Fitting a minibinder to the loops of an LCCL domain

The site on this LCCL domain-containing protein from Rhodothermales poses a mixed chemical problem. Its loops offer aromatic rings, acidic side chains and exposed backbone, while two arginines sit nearby in helical segments. A binder must cover the greasy parts while finding partners for the polar groups it buries.

Target sequence: MRRLSCALLLLASVAGCSSSDQAAPAVEVAQTVDATWSTDARVGREAMGRYAFVCSPNPPESDRGAIVWGSGPYTDDSSVCRAGVHAGAITYASGGRVVIEMRPGQEQYVGSVRNGVETEDYGSWGGSFAVVR

Starting binder, 80 residues: MSSYKIDMEIYEIKRLDDDTISVKAFGTKIDDDGIATLDFEGILKNGRLFWNILESENADEDIYKIFYKEFKEIIKLLLQ

Here is the predicted structure of the unmutated complex.
């Protein structure tokens, strides 16, 4: 490789891409919610944007029954923490921070089984969210 | 009382086409705070249940979830 190519490597370092001086940036959110495993996304209806939900690790089986509709986006009355497991952002064992982005509603939501979570089908619902990792 | 009384009546079952069935039901939930009602439809298509609210009275979205769970149990029995 030529000497001028070394200057290009400096540009890559300045761009801060790859293994540079930054950890993965924290996702900026309008609000962080201390969630239960039944907490839904209704807090985000008044202001579109991103919201974080902190989910406890190892919920008991009795707390794993809250409904989730869709496969991303999910209806905004869905359990955020269980949607987070479905989307692969967290596990039941670890819990953790789930970041969602509020979206407009859809005319249909199709459920699926992902990461040990079964979600439900739904017709029209006026608000939704996507899980952002 | 820590519990509520819930009643649900299917009042229409209609085949819309060869693989689509409409089920309409009316639910009543009674507790110490009053009476909530929900009129709703489940569209059964290709093994999927698409639930739609037609009309409600004194019912918020937490109450919708209660009605949905009861309706799903009834649909499971119909599919046996």
């Amino acid at each position: 490789m030529r000497r001028l190519s070394c200057a290009l490597l400096l540009l890559a370092s300045v761009a801060g891409c790859s293994s540079s001086d930054q950890a993965a940036p924290a996702v900026e959110v309008a609000q962080t919610v201390d969630a239960t495993w039944s907490t839904d996304a209704r807090v985000g209806r008044e202001a579109m944007g991103r919201y974080a939900f902190v989910c406890s690790p190892n919920p008991p089986e009795s707390d794993r029954g809250a409904i989730v509709w869709g496969s991303g986006p999910y209806t905004d009355d869905s359990s955020v923490c269980r949607a987070g497991v479905h989307a692969g952002a967290i596990t039941y064992a670890s819990g953790g921070r789930v970041v969602i982005e509020m979206r407009p509603g859809q005319e249909q939501y199709v459920g699926s089984v992902r990461n040990g979570v079964e979600t439900e089908d739904y017709g029209s619902w006026g608000g939704s969210f996507a899980v952002v990792r | 009382m820590s519990s509520y009384k819930i009643d649900m009546e299917i009042y229409e079952i209609k085949r819309l086409d060869d693989d689509t069935i409409s089920v309409k039901a009316f639910g009543t939930k009674i507790d110490d705070d009053g009476i909530a009602t929900l009129d709703f439809e489940g569209i059964l298509k290709n093994g999927r249940l698409f639930w739609n609210i037609l009309e409600s009275e004194n019912a918020d979205e937490d109450i919708y979830k209660i009605f949905y769970k009861e309706f799903k149990e009834i649909i499971k029995l119909l599919l046996q």

Nothing here has been made or assayed, so every structure and binding effect is a prediction. The binder meets the site with its fourth strand and first helix. All substitutions are in the binder, and the residues they touch are the target's.

The first design changes leucine 49 to histidine and tryptophan 51 to glutamine in the strand, and lysine 65 to valine and lysine 69 to phenylalanine in the helix. Leu49 grazes Asp121, Trp51 lies against Tyr122, Lys65 pairs with Asp40, and Lys69 touches Ile67. Predicted recognition is far poorer than at the start. No reliable pose emerges, and the cause cannot be assigned to one substitution.

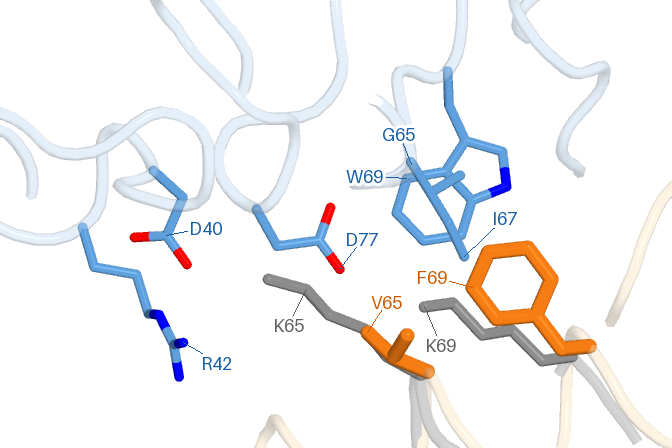
Lysine 65 to valine and lysine 69 to phenylalanine on the earlier pose, with old side chains gray, new ones orange, and target residues including Asp40, Ile67 and Trp69 blue. Here and below, any dashes link polar atoms that lie close in one sampled model; the discussion ignores those that don't recur across predictions.

Next comes asparagine 52 to lysine, replacing a strand residue that hydrogen bonds to the Ser124 backbone. It helps predicted binding greatly and gives the best design so far. Lys52 only brushes Ser124, but the interface rearranges. The binder's Trp51 moves its backbone hydrogen bond from Gly123 to Ser124 and adds a bond to Tyr122, its Lys65 gains a salt bridge with Asp77, and its Phe50 leaves Tyr122. The benefit probably comes from this reseating.

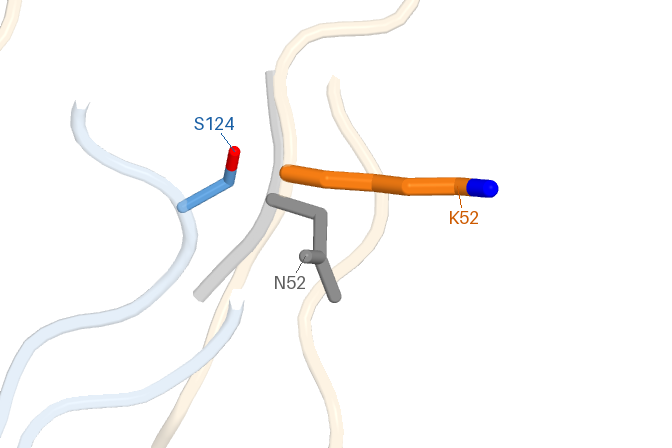
Asparagine 52 to lysine beside target Ser124, with the old binder laid onto the new pose.

On that background, tryptophan 51 to arginine replaces the ring against Tyr122. The substitution sharply reduces predicted affinity. Arginine keeps the Tyr122 contacts, but its backbone bond returns to Gly123, and the binder's Glu61 approaches the like-charged Asp77. This suggests that the reseating is partly undone.

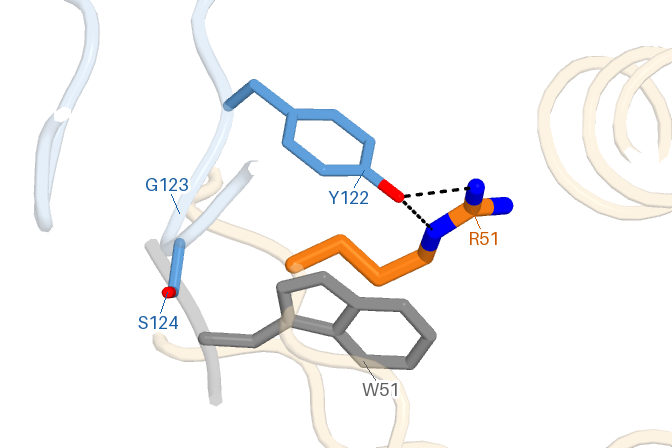
Tryptophan 51 to arginine with target Tyr122, Gly123 and Ser124.

Another design combines arginine 48 to histidine, phenylalanine 50 to arginine, glutamate 61 to serine and lysine 65 to arginine. In the strand, Arg48 pairs with Asp121 and Phe50 covers Gln108 and Val110. In the helix, Glu61 bridges Arg42 and Arg45, and Lys65 pairs with Asp77. The prediction classes it as strongly affinity-reducing. It has no dependable placement, perhaps because it removes both a hydrophobic contact and the acid facing the arginines.

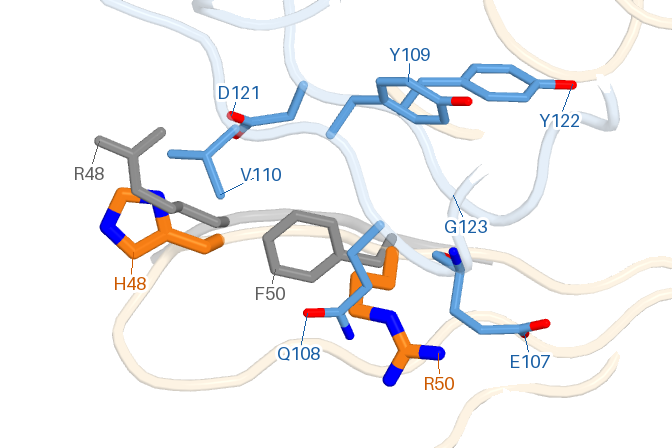
Phenylalanine 50 to arginine and arginine 48 to histidine on the earlier pose, near target Gln108, Val110 and Asp121.

The next design takes arginine 48 to asparagine, leucine 49 to glutamine, lysine 65 to arginine and lysine 72 to asparagine. Leu49 skims Asp121, while the three basic residues pair with Asp121, Asp77 and Glu120, respectively. Against the best design so far, it is expected to bind far more weakly. Its pose is uncertain, and removing two salt-bridging charges is one plausible cause.

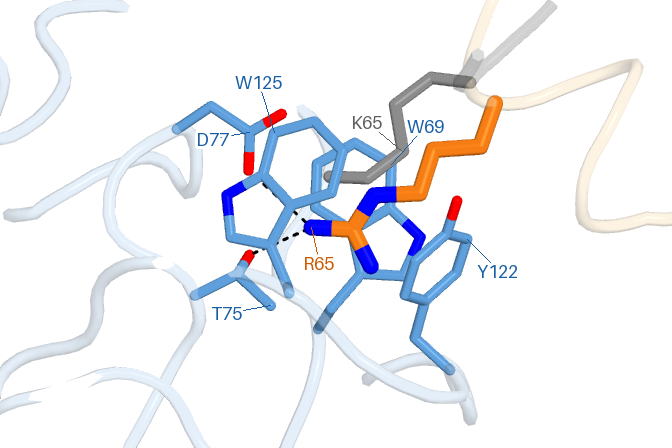
Lysine 65 to arginine among target Trp69, Asp77, Tyr122 and Trp125.

Arginine 48 to glutamine is then tried alone. Besides pairing with Asp121, the arginine rests on Val110 and hydrogen bonds to the Gly111 backbone. Modelled recognition is much poorer. The binder finds no settled position, so a neutral, flexible amide apparently cannot replace those contacts.

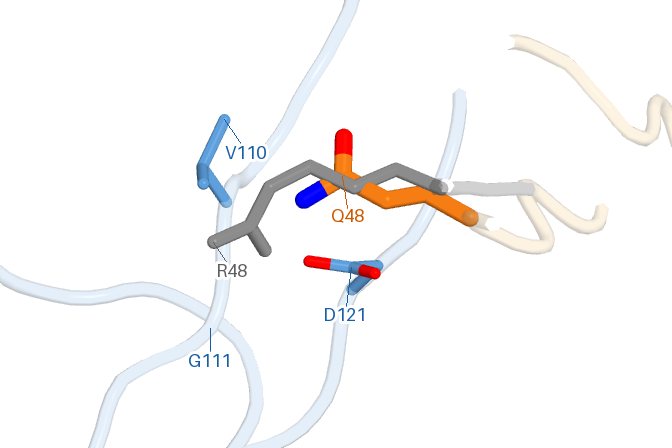
Arginine 48 to glutamine near target Val110, Gly111 and Asp121.

Now consider arginine 48 to methionine, tryptophan 51 to leucine, glutamate 61 to tyrosine and aspartate 62 to glutamine. The strand pair contacts Asp121 and Tyr122, and both helix acids pair with Arg42. Together the substitutions hurt predicted binding badly. No trustworthy complex forms, possibly because so much charge pairing disappears at once.

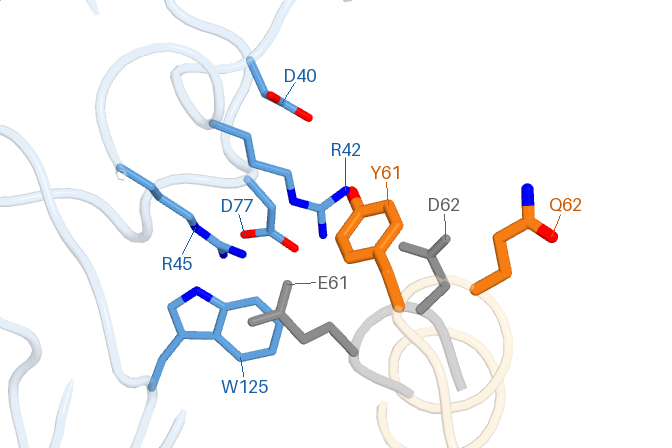
Glutamate 61 to tyrosine and aspartate 62 to glutamine on the earlier pose, near target Arg42, Arg45 and Trp125.

A further design changes tryptophan 51 to tyrosine, glutamate 61 to aspartate, tyrosine 64 to glutamine and lysine 72 to tyrosine. Trp51 bonds to Tyr122, Glu61 bridges the arginines, Tyr64 skims Tyr122 and Trp125, and Lys72 pairs with Glu120. The set greatly reduces computed affinity. Asp61 and Gln64 preserve the old contacts, but Tyr51 loses the hydrogen bond to Tyr122 and Tyr72 loses Glu120. The missing salt bridge may contribute, though it is not tested alone.

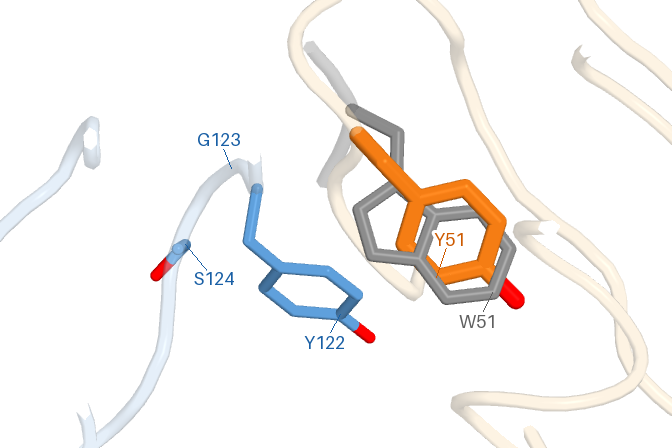
Tryptophan 51 to tyrosine with target Tyr122, Gly123 and Ser124.

The following design joins isoleucine 43 to threonine, arginine 48 to histidine, glutamate 57 to lysine and lysine 69 to phenylalanine. Ile43, in the third strand, and Glu57, in the fourth, make no lasting contact. Arg48 holds Val110, Gly111 and Asp121, and Lys69 lies against Ile67 and Trp69. The prediction is affinity-enhancing, and all four are carried forward. His48 keeps Val110 and hydrogen bonds to Asp121, which also gains a bond to the binder's Leu49 backbone. Phe69 covers Ile67 and Trp69, a hydrophobic patch that should suit a ring. No single substitution can be credited.

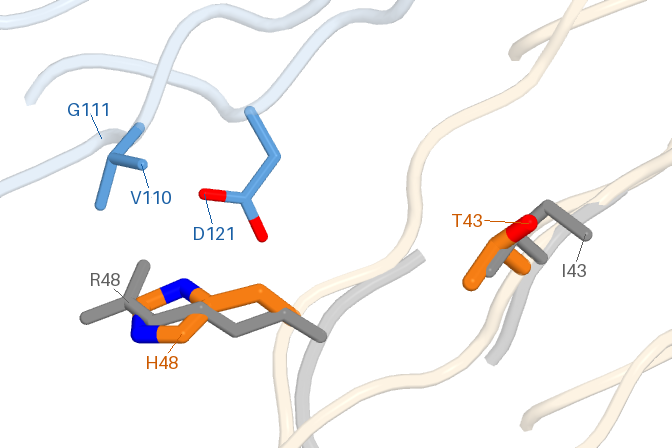
Arginine 48 to histidine and isoleucine 43 to threonine, with target Val110, Gly111 and Asp121.

From there, one design makes leucine 49 to tyrosine, phenylalanine 50 to tryptophan, aspartate 62 to glutamine and tyrosine 64 to tryptophan. The old residues contact, in order, Asp121, Gln108 with Val110, Arg42 and, faintly, Tyr122. Compared with the best design so far, predicted binding is much weaker. Trp50 loses Val110 and Gln62 loses the salt bridge, while the other two keep their contacts. Any of the four could be responsible.

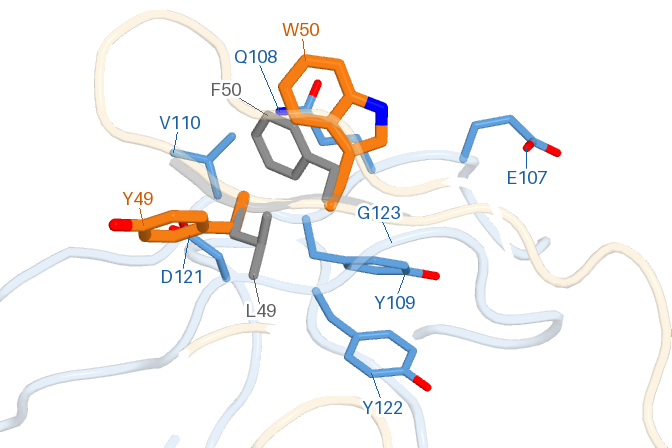
Phenylalanine 50 to tryptophan and leucine 49 to tyrosine near target Gln108, Val110 and Asp121.

Asparagine 58 to glycine alters a binder loop residue with no regular target partner. Predicted recognition is about equal, and the substitution is not kept. Glycine makes no contact either, which probably explains the indifference.

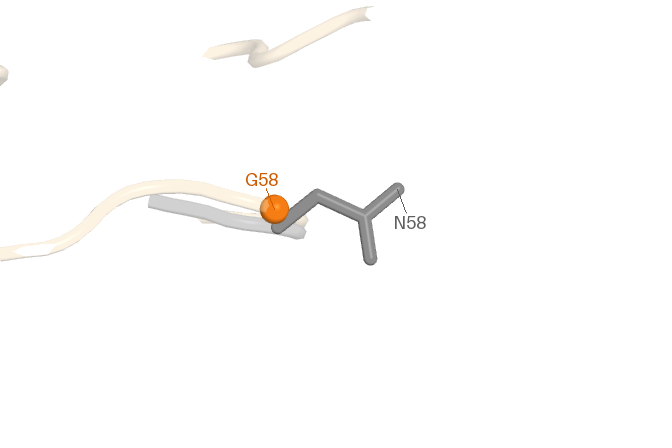
Asparagine 58 to glycine, with no target residue close enough to draw.

Consider next phenylalanine 50 to arginine, glutamate 61 to serine, tyrosine 64 to isoleucine and lysine 65 to arginine. Phe50 covers Gln108 and Val110, Glu61 bridges the arginines, Tyr64 grazes Tyr122, and Lys65 reaches past aromatic rings to Asp77. The combination severely hurts modelled binding. Docking is unreliable, as it was when three of these substitutions appeared together earlier, which casts suspicion on that trio.

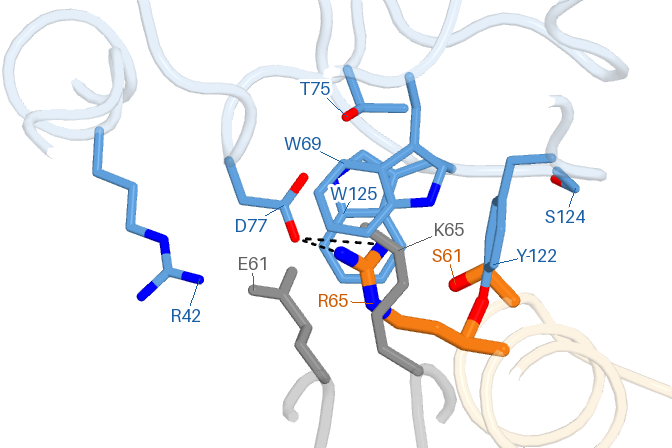
Lysine 65 to arginine and glutamate 61 to serine near target Arg42, Asp77 and Trp125.

Leucine 49 to tyrosine now appears alone, at a residue that contacts Asp121 through its backbone. The substitution strongly reduces predicted affinity. The backbone bond survives, so the contacts do not explain the loss. This change could by itself account for the earlier result with Tyr49.

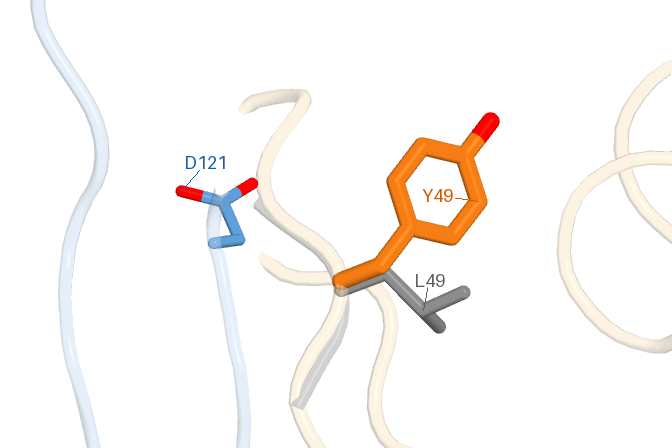
Leucine 49 to tyrosine beside target Asp121.

Glutamate 55 to serine changes a strand residue that holds no target partner. It is predicted to be roughly affinity-neutral and is not retained. Serine also stays clear of the target, so this charge seems to matter little.

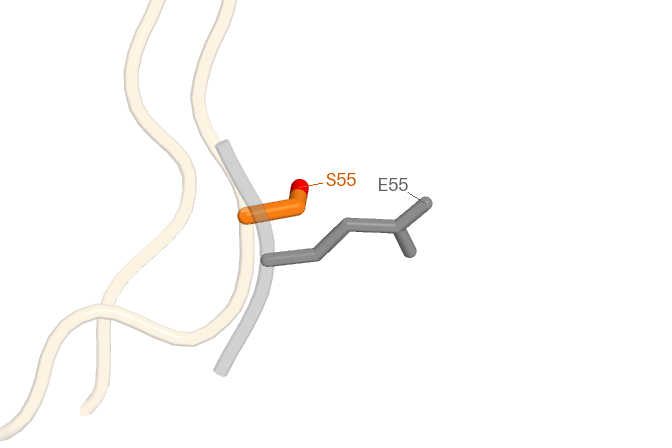
Glutamate 55 to serine, with no target residue within drawing range.

Another design makes tryptophan 51 to methionine, isoleucine 53 to proline, aspartate 62 to proline and tyrosine 64 to glutamine. Trp51 contacts Tyr122, Gly123 and Ser124, Ile53 has no partner, Asp62 pairs with Arg42, and Tyr64 skims Tyr122. It is expected to bind more tightly than the best design so far, and takes its place. Met51 keeps only the backbone bond to Ser124, Pro53 brushes Ser124, Pro62 gives up the salt bridge, and Gln64 still skims Tyr122. The binder's Phe50 gains Gly123. The prolines may stiffen a useful backbone shape, but the contacts do not clearly explain the gain.

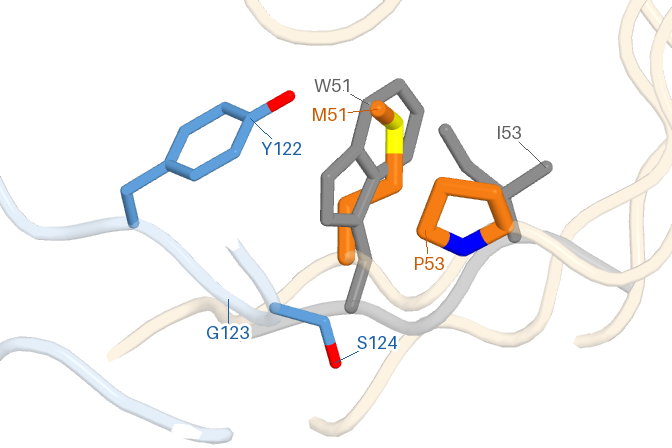
Tryptophan 51 to methionine and isoleucine 53 to proline along target Tyr122, Gly123 and Ser124.

That design then receives methionine 51 to leucine, glutamate 61 to lysine, lysine 65 to glutamate and lysine 72 to proline. Met51 bonds to the Ser124 backbone, and the helix residues pair with the arginines, Asp77 and Glu120, respectively. Predicted recognition is far poorer. No credible pose remains, plausibly because two reversed charges would face like charges and proline could distort the helix.

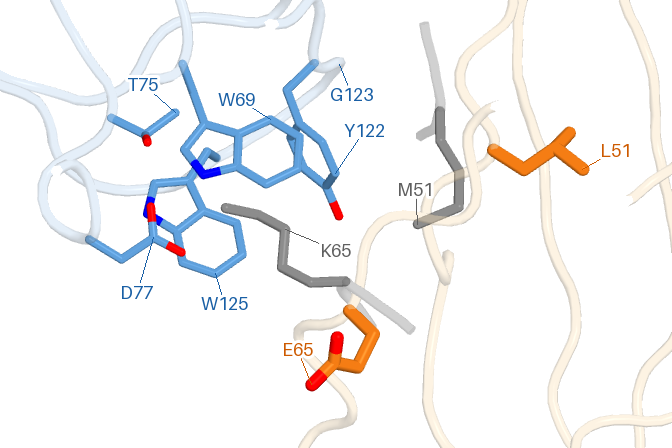
Lysine 65 to glutamate and methionine 51 to leucine on the earlier pose, near target Asp77, Tyr122 and Trp125.

The best design overall carries Thr43, His48, Met51, Lys52, Pro53, Lys57, Pro62, Gln64 and Phe69. It is predicted to bind far better than the start, with a confidently modelled interface.

Final binder: MSSYKIDMEIYEIKRLDDDTISVKAFGTKIDDDGIATLDFEGTLKNGHLFMKPLESKNADEPIQKIFYFEFKEIIKLLLQ

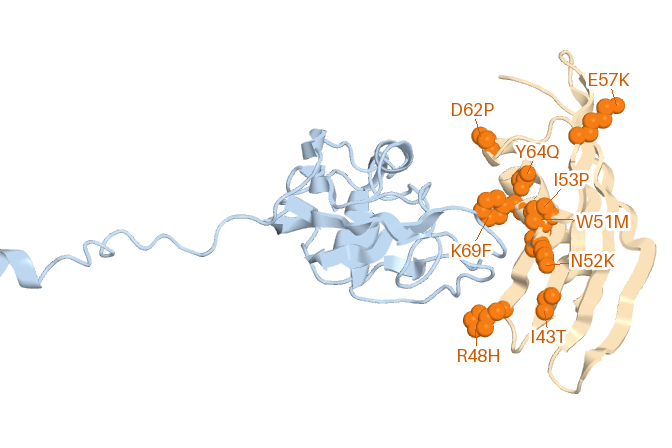
The final complex, with the target pale blue, the binder pale orange and the substituted side chains as orange spheres.

The predictions favor a binder strand whose backbone bonds to the target's Asp121 from position 49 and to Ser124 from position 51. Along it they favor histidine or arginine at 48 against Val110 and Asp121, leucine at 49, phenylalanine at 50 over Gln108 and Val110, and lysine at 52. Position 51 accepts tryptophan or, in the final context, methionine.

On the helix, they favor an acid at 61 for Arg42 and Arg45, and lysines at 65 and 72 for Asp77 and Glu120, although these positions are never varied alone. The binder's aromatic Tyr68 and Phe69 cover the target's Ile67, Trp69 and Tyr122, and the acid at 62 appears dispensable. The predictions argue against glutamine at 48, tyrosine at 49, arginine at 51, and combinations that strip or reverse the charges at 61, 65 and 72.